# Side-chain substitutions in a minibinder against adenylate kinase isoenzyme 6 homolog

The target is the adenylate kinase isoenzyme 6 homolog from Alveolata.

Target sequence: MRNRPNILVTGTPGVGKTTFCRQLAQETGMEHVNVGQLIKDERLFTEWDDEKNCSIFDEDLVVNKLEDIVCDGNKIVDFHSCDFMPDEWFDFVYVLRADTAVLYDRLEKRHYKEDKIRENVECEIFRVLLDEAIEAFGEDKVKELQSNNFSDLTDNVSTVTTSVKLWSPA

Starting binder sequence: QSVDIRDVFWSFFKHAIRFYRANGTRGIREYMLSLASEYKEKLSEEDREVFERQVEELIREYESLKNQ

Predicted starting complex, target first:
């Protein structure tokens, strides 16, 4: 039984998960776990595609690594894929959302190719990550957070910090 | 003859964002409904209802931006 909560933060690539998680970690004293970086650093993939410079991550390897990390609590887990993660790992699940025009502009400024921009924007338009989180964790556990600007970031950090302070072990 | 609803919606989306960049939210509902009326003719009857729902959701998104 953990004495501190675990938080999952998910959402379409580009909605601002990593920025939010960094600031939340600073405010709460919790540890930010960037799963994308963890996969790269710990080589948690079955295959590396040299032509595309990307990996197809191995869900079993990721679960095995994260289980050891999250068992102590006090973790903010940041990743864009969540359907393979056990429900019991997390006390809070947040799905960051962005208006599709905001997301389009962010990805365009990052100089993504049009196909990549379309893939991510369509993912957000059709609520793929929100639906995935609800199916995995249940509608009651999942909360949506708007992530369109700095004011949203500030409000979100404040809201989640308050929830963490009120949390106690079952 | 019908085409893929996702390709039609993406084309619609690109025109909508171009209008928004030029004009902001002023007149965006009227513009987007007019454009959607033209685009939905490319779709099967079944897909038109889904498309119209997606269009209304996008319109609401743009309208909420003026309340930032």
């Amino acid at each position: 039984m953990r004495n501190r909560p675990n938080i999952l933060v998910t959402g379409t690539p580009g909605v601002g998960k990593t920025t939010f998680c960094r600031q939340l970690a600073q405010e709460t004293g919790m540890e930010h776990v960037n799963v994308g970086q963890l996969i790269k650093d710990e080589r948690l993939f079955t295959e590396w595609d040299d032509e595309k410079n990307c990996s197809i991550f191995d869900e079993d390897l990721v679960v095995n690594k994260l289980e050891d990390i999250v068992c102590d609590g006090n973790k903010i887990v940041d990743f864009h894929s969540c359907d393979f993660m056990p429900d019991e790992w997390f006390d809070f699940v947040y799905v960051l959302r962005a208006d599709t025009a905001v997301l389009y502009d962010r990805l365009e400024k990052r100089h993504y190719k049009e196909d990549k921009i379309r893939e991510n924007v369509e993912c957000e338009i059709f609520r793929v990550l929100l639906d995935e989180a609800i199916e995995a964790f249940g509608e009651d556990k999942v909360k949506e957070l708007q992530s369109n600007n700095f004011s949203d970031l500030t409000d979100n950090v404040s809201t989640v910090t308050t929830s963490v302070k009120l949390w106690s072990p079952a | 003859q019908s085409v893929d609803i996702r390709d039609v919606f993406w084309s619609f989306f690109k025109h909508a964002i171009r209008f928004y960049r030029a004009n902001g939210t002023r007149g965006i509902r009227e513009y987007m409904l007019s454009l959607a009326s033209e685009y939905k003719e490319k779709l099967s009857e079944e897909d038109r209802e889904v498309f119209e729902r997606q269009v209304e959701e996008l319109i609401r998104e743009y309208e909420s931006l003026k309340n930032q």

All structures and outcomes described here are computed predictions, untested by experiment.

## 1. Variant R21K+Q68H

With R21K+Q68H, predicted binding is essentially unaffected. R21, on binder helix 1, forms salt bridges with target D105 and E108, whereas lysine keeps only the one to E108. A positive charge may be enough here. At the binder's C-terminus, histidine gives up a glancing contact with target N149. The starting design remains the parent, the best design so far, on which the next variant is built.

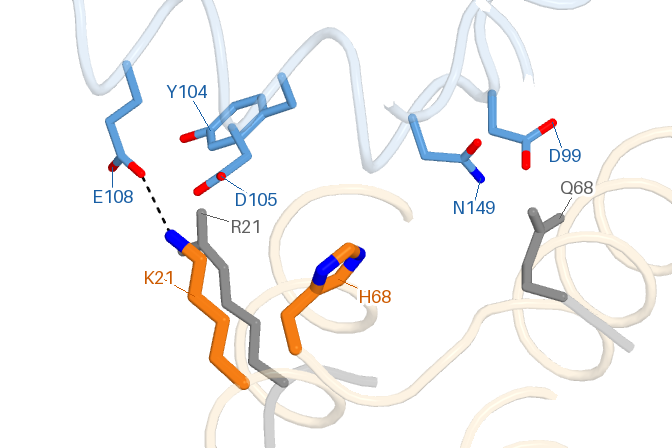
R21K+Q68H near target D105, E108 and N149, with old side chains in gray, new ones in orange and target residues in blue. Only one of the repeated predictions is pictured each time, with dashes for its possible hydrogen bonds; the text counts only contacts that most of the models share.

## 2. Variant F13V+L58Q

Swap in F13V+L58Q and the design is predicted to bind far more strongly. F13, on helix 1, lies against target T100, Y104, V121 and I125, while the smaller valine reaches only I125. On helix 3, L58 merely grazes target T100, but glutamine hydrogen-bonds to it.

Binder F9, W10 and Y20 gain contacts with target F126, I117 and A101, respectively, although binder E61 loses a hydrogen bond to the A101 backbone. Removing bulk while adding a polar partner for threonine may let the helices settle better, but neither substitution is tested alone. This variant becomes the parent.

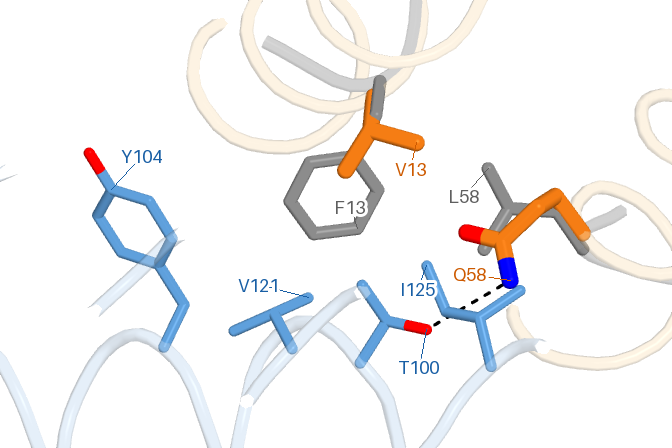
F13V+L58Q with target T100, Y104, V121 and I125.

## 3. Variant W10D+R21N+E61H+Y62L

For modelled binding, W10D+R21N+E61H+Y62L is very harmful, and no reliable pose emerges. In the parent, W10 on helix 1 covers target Y104, I117, R118, V121 and E122, a surface that a small, charged aspartate is unlikely to fill. The variant also removes the charge of R21, replaces E61 on helix 3, which hydrogen-bonds to target T100, and alters the lightly engaged Y62. Any of these could contribute.

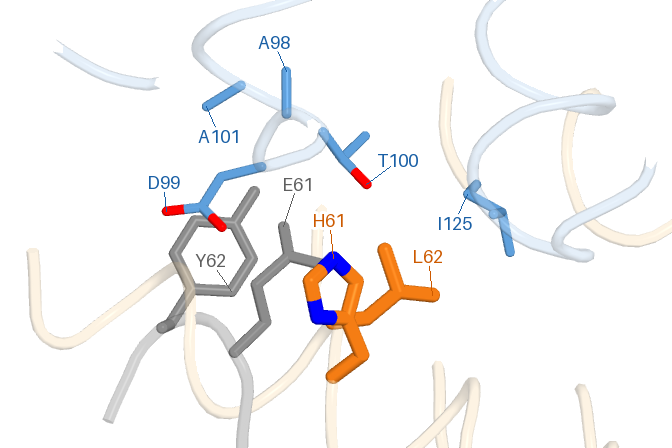
E61H+Y62L with target D99, T100 and A101.

## 4. Variant D7R+F9D+E61R+Y62F

With D7R+F9D+E61R+Y62F, predicted binding suffers severely. The binder cannot be placed with confidence, so only the old contacts offer clues. On helix 1, D7 pairs with target R118, which an arginine would probably repel, and F9 rests on target I125 and F126, hydrophobic partners ill suited to aspartate. E61R may also disturb the hydrogen bonds to target T100, while Y62F removes a hydroxyl nearby.

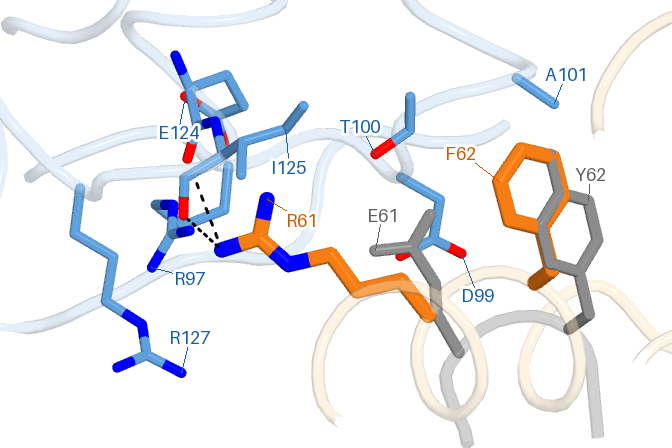
E61R+Y62F with target D99, T100, A101 and R127.

## 5. Variant Q1G+S64R

Swap in Q1G+S64R and the design is expected to bind much like the parent. Binder position 1 has no lasting target contact before or after. S64, on helix 3, has none either, but arginine reaches target D99 and forms a salt bridge. That brings no clear gain, perhaps because pairing the charges only just repays the cost of displacing their water. Neither substitution is kept at this step.

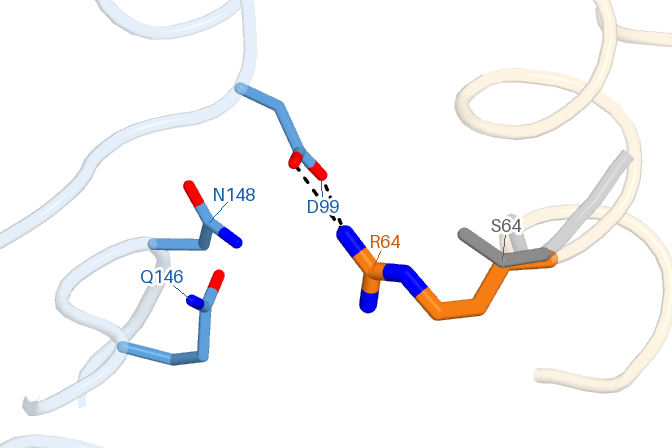
S64R with target D99, Q146 and N148.

## 6. Variant W10E+I17Y+Q54L+E61Y

For binding to the target, W10E+I17Y+Q54L+E61Y is predicted to be highly damaging, leaving no trustworthy pose. Glutamate replaces the broad ring of W10 with a negative charge near target E114 and E122. Tyrosine may be too large where binder I17 fits against target A101 and Y104. The contacts of Q54 with target F126 and of E61 with target T100 are also at risk, so no single cause can be assigned.

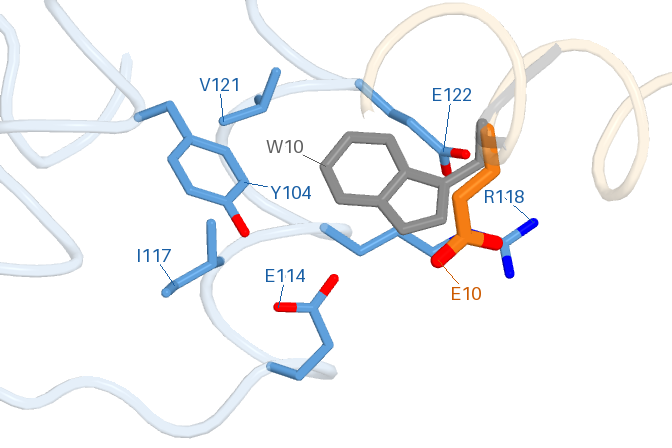
W10E laid onto the parent's pose, with target Y104, E114, R118, V121 and E122.

## 7. Variant D7M+W10A+R21P+E61D

In the case of D7M+W10A+R21P+E61D, computed binding falls sharply, and the binder's placement is uncertain. Methionine and proline cannot reproduce the salt bridges that D7 and R21 make with target R118, D105 and E108, and proline may distort helix 1. Alanine offers little of the surface of W10, while aspartate shortens the side chain that reaches target T100.

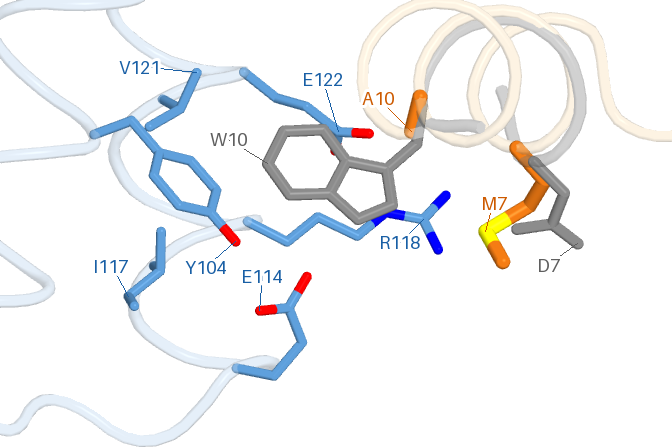
W10A+D7M laid onto the parent's pose, with target Y104, I117, R118 and V121.

## 8. Variant Y20H+E57D+Q58N+Y62N

Introduce Y20H+E57D+Q58N+Y62N and the design ends up a much weaker predicted binder. Position 20 loses contact with target A101, and binder E61 stops packing against target T100. Yet D57 still pairs with target R127, N58 still hydrogen-bonds to T100, and N62 skims A101 as tyrosine does. These modest contact changes do not explain the size of the loss.

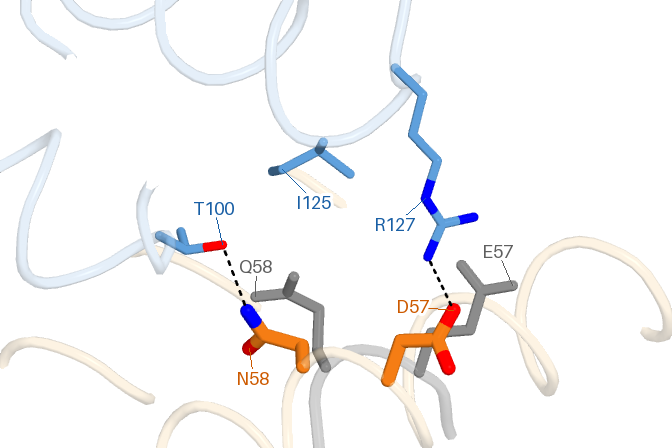
Q58N+E57D with target T100, I125 and R127.

## 9. Variant Y20E+R21Y

For predicted binding, Y20E+R21Y is harmful. In the parent, Y20 touches target A101, while R21 lies against target Y104 and bridges to D105 and E108. Neither replacement holds a stable contact. Removing a positive charge and adding a negative one probably suits this acidic patch poorly, which fits the tolerance of lysine in variant 1.

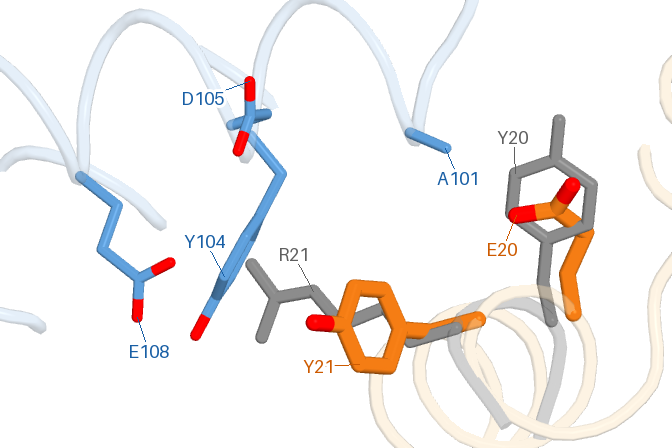
Y20E+R21Y with target A101, Y104, D105 and E108.

## 10. Variant Y39L+E61Q

With Y39L+E61Q, modelled binding is about the same. Position 39, on binder helix 2, does not engage the target with either residue. Q61 preserves the hydrogen bonds to target T100 and its backbone while removing a negative charge beside target D99. Binder Q58 gains packing against T100, but V13 and Y20 lose theirs against target I125 and A101. These shifts may offset each other, and the parent stays.

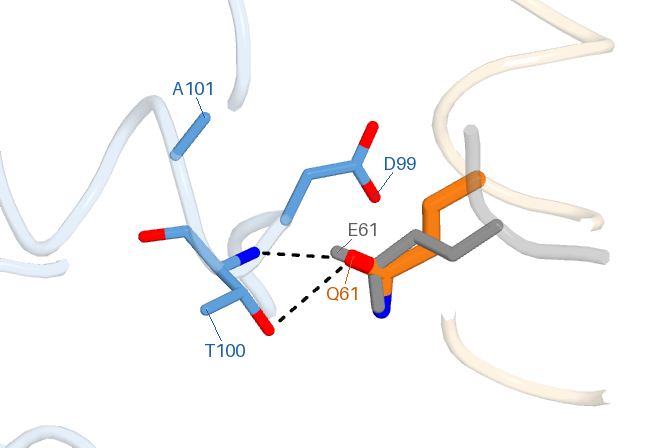
E61Q with target D99, T100 and A101.

## 11. Variant R21N+E61D

Swap in R21N+E61D and the design is computed to bind far more weakly. N21 only brushes target D105, forfeiting the salt bridges and the contact with target Y104. D61 has the charge of glutamate but is one methylene shorter, and it loses its hold on target D99 and T100. Set beside the tolerated E61Q, this suggests that reach matters more than charge at position 61, although R21N may account for much of the loss.

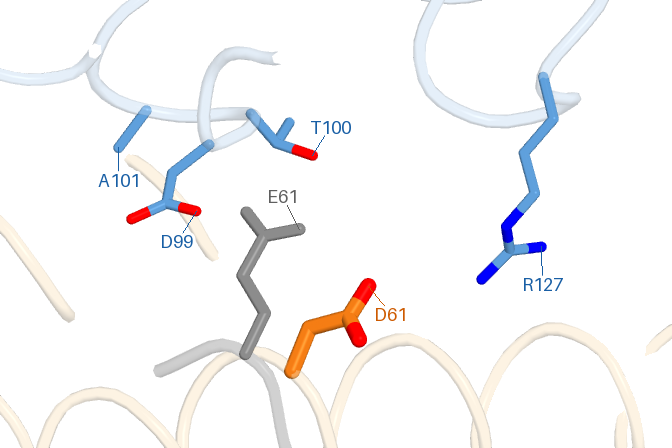
E61D with target D99, T100, A101 and R127.

## 12. Variant K42L+E52D+E57S+E61Q

For expected binding, K42L+E52D+E57S+E61Q is detrimental. Q61 and the surrounding contacts behave as in variant 10, where there is no net cost, and binder positions 42 and 52 stay off the interface. The likeliest cause is therefore E57S, which removes the salt bridge from helix 3 to target R127. Effects of the other substitutions on the binder's fold cannot be excluded.

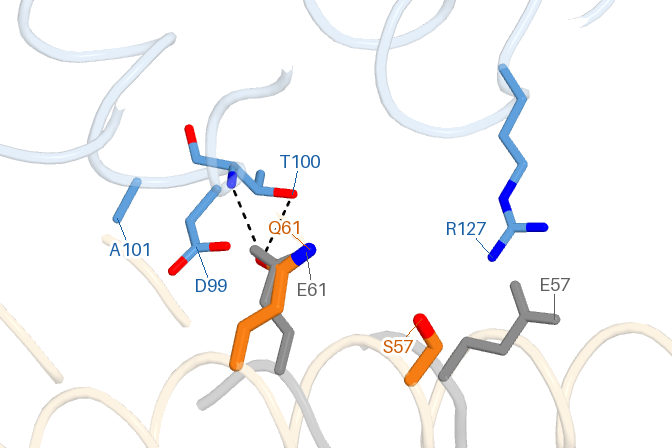
E57S+E61Q with target D99, T100 and R127.

## 13. Variant R6N+Q58L

With R6N+Q58L, predicted binding suffers greatly. On helix 1, N6 retains the backbone hydrogen bond with target R118. Restoring leucine at position 58 removes the hydrogen bond to target T100 and leaves only faint contact with T100 and I125, although binder I17 now rests on T100. This points to a role for Q58 in the gain of variant 2, but the accompanying R6N prevents a firm conclusion.

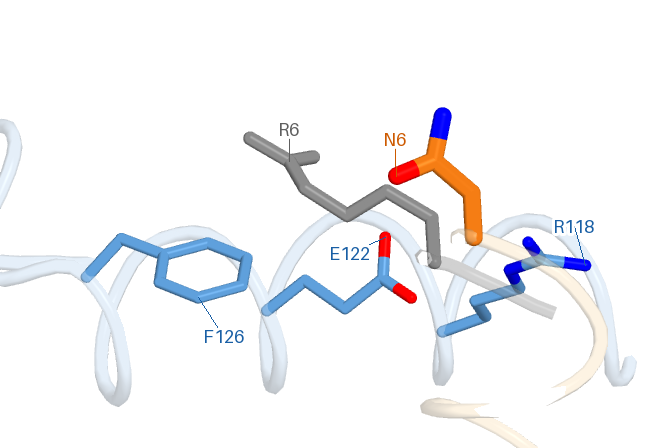
R6N with target R118, E122 and F126.

## 14. Variant R6K+V13R+Q58F+Y62F

Introduce R6K+V13R+Q58F+Y62F and the result is a far weaker predicted binder, with no dependable pose. V13R puts a long, charged side chain where valine meets the hydrophobic target I125. Phenylalanine at position 58 adds bulk and cannot supply the hydrogen bond to target T100. These seem likelier causes than the conservative R6K and Y62F.

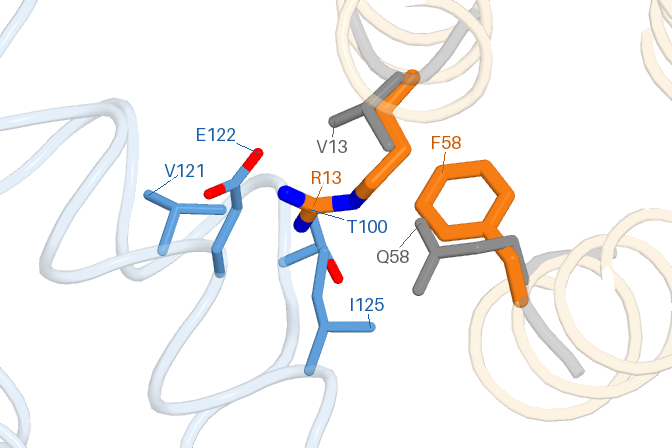
V13R+Q58F laid onto the parent's pose, with target T100, V121, E122 and I125.

## 15. Variant R6I+F9V+Q58T+E61Y

For computed binding, R6I+F9V+Q58T+E61Y is strongly unfavorable, and the binder shifts on the target. I6 lies against target E122, I125 and F126, while V9 keeps I125 but loses F126. T58 and Y61 both give up their hydrogen bonds to target T100, the tyrosine instead meeting A101 and V102 and hydrogen-bonding to D105.

Binder Q54 picks up a hydrogen bond to T100, but I17 and Y20 leave A101, and binder R53 approaches the like-charged target R127. The new contacts apparently cannot make up for those lost.

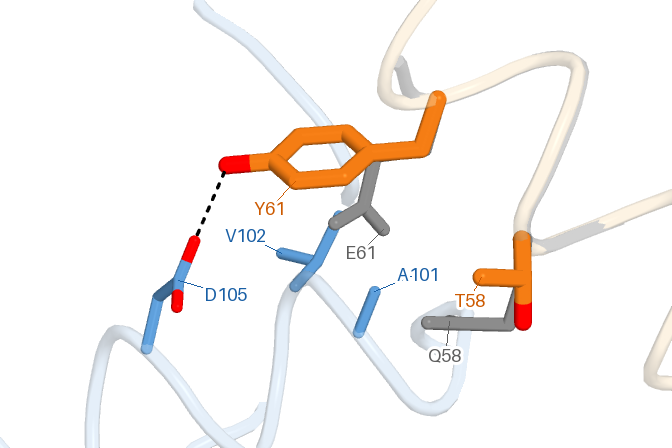
Q58T+E61Y with target A101, V102 and D105, the parent being laid onto the new pose.

## 16. Variant K14L+Q54H+E61Q+S64R

With K14L+Q54H+E61Q+S64R, predicted binding improves. On helix 1, position 14 trades a salt bridge with target E114 for hydrophobic contact with target Y104. On helix 3, H54 sits against target F126 as glutamine does. Q61 keeps the hydrogen bonds to target T100 without repelling D99, and R64 pairs with D99. As in variant 10, binder Q58 gains packing while V13 and Y20 lose it.

E61Q and S64R each appear earlier in a neutral variant, so the gain may come from their combination, from K14L or from Q54H. All four pass into the new parent.

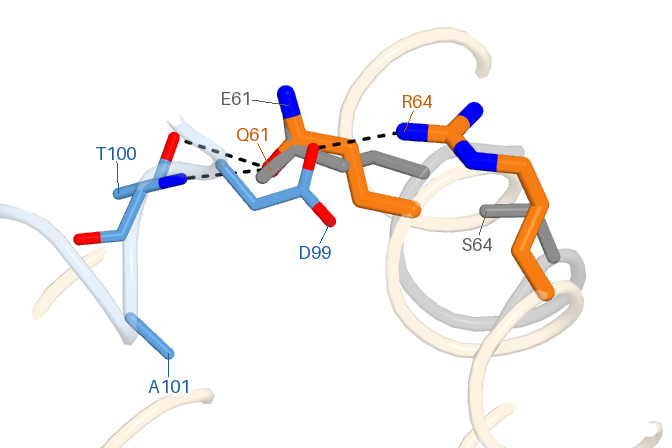
E61Q+S64R with target D99, T100 and A101.

## 17. Variant R6D+D7P+V13Y+Q58H

Swap in R6D+D7P+V13Y+Q58H and the design is expected to bind much more weakly than its new parent. Positions 6 and 7 lose their backbone hydrogen bond and salt bridge with target R118, and proline may disturb helix 1. Y13 now contacts target I125, while binder F9 no longer does. H58 keeps a hydrogen bond to target T100 and also meets I125. Binder V3 and I5 gain contact with target E122, and V3 with F126, apparently without compensating. The parent is retained.

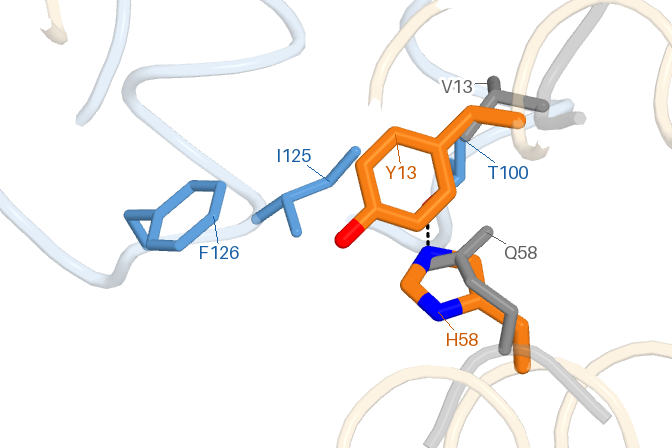
V13Y+Q58H with target T100, I125 and F126.

## The resulting design and the target's preferences

The best design overall is variant 16, which carries F13V+K14L+Q54H+L58Q+E61Q+S64R. Its interface is modelled with confidence, and it is predicted to bind far better than the starting design.

Final binder sequence: QSVDIRDVFWSFVLHAIRFYRANGTRGIREYMLSLASEYKEKLSEEDREVFERHVEEQIRQYERLKNQ

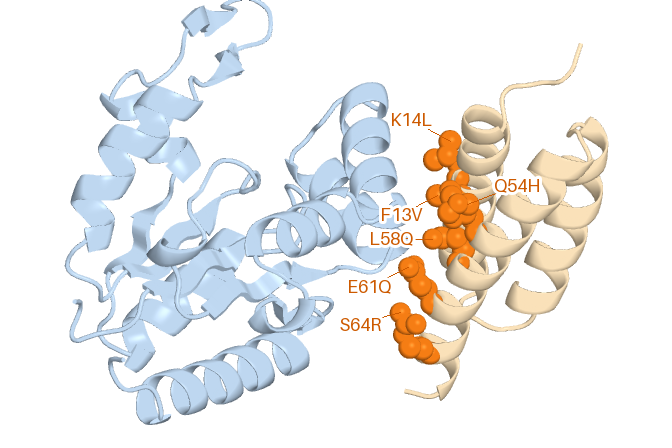
The final complex, with the target in pale blue, the binder in pale orange and side chains that differ from the start as orange spheres.

On binder helix 1, the predictions favor a hydrophobic strip flanked by complementary charges. Aromatic F9 covers target I125 and F126, W10 spans target Y104, R118, V121 and E122, and aliphatic L14 and I17 meet Y104. At the ends, acidic D7 pairs with target R118, and a basic residue at position 21 faces target D105 and E108. A small side chain appears preferable at position 13, although valine is never tested alone.

On helix 3, they favor polar side chains with enough reach. Q58 and either glutamine or glutamate at position 61 hydrogen-bond to target T100, H54 rests on target F126, and Y62 on target A101. R64 complements target D99, though its salt bridge alone shows no clear benefit, and glutamate seems worth keeping at position 57, near target R127.

The predictions disfavor variants that shrink or charge the aromatics at binder positions 9 and 10, remove the charges at 7 and 21, shorten the side chains at 58 and 61, make 58 hydrophobic, or put proline in helix 1. Because every variant combines substitutions, each of these preferences is an inference.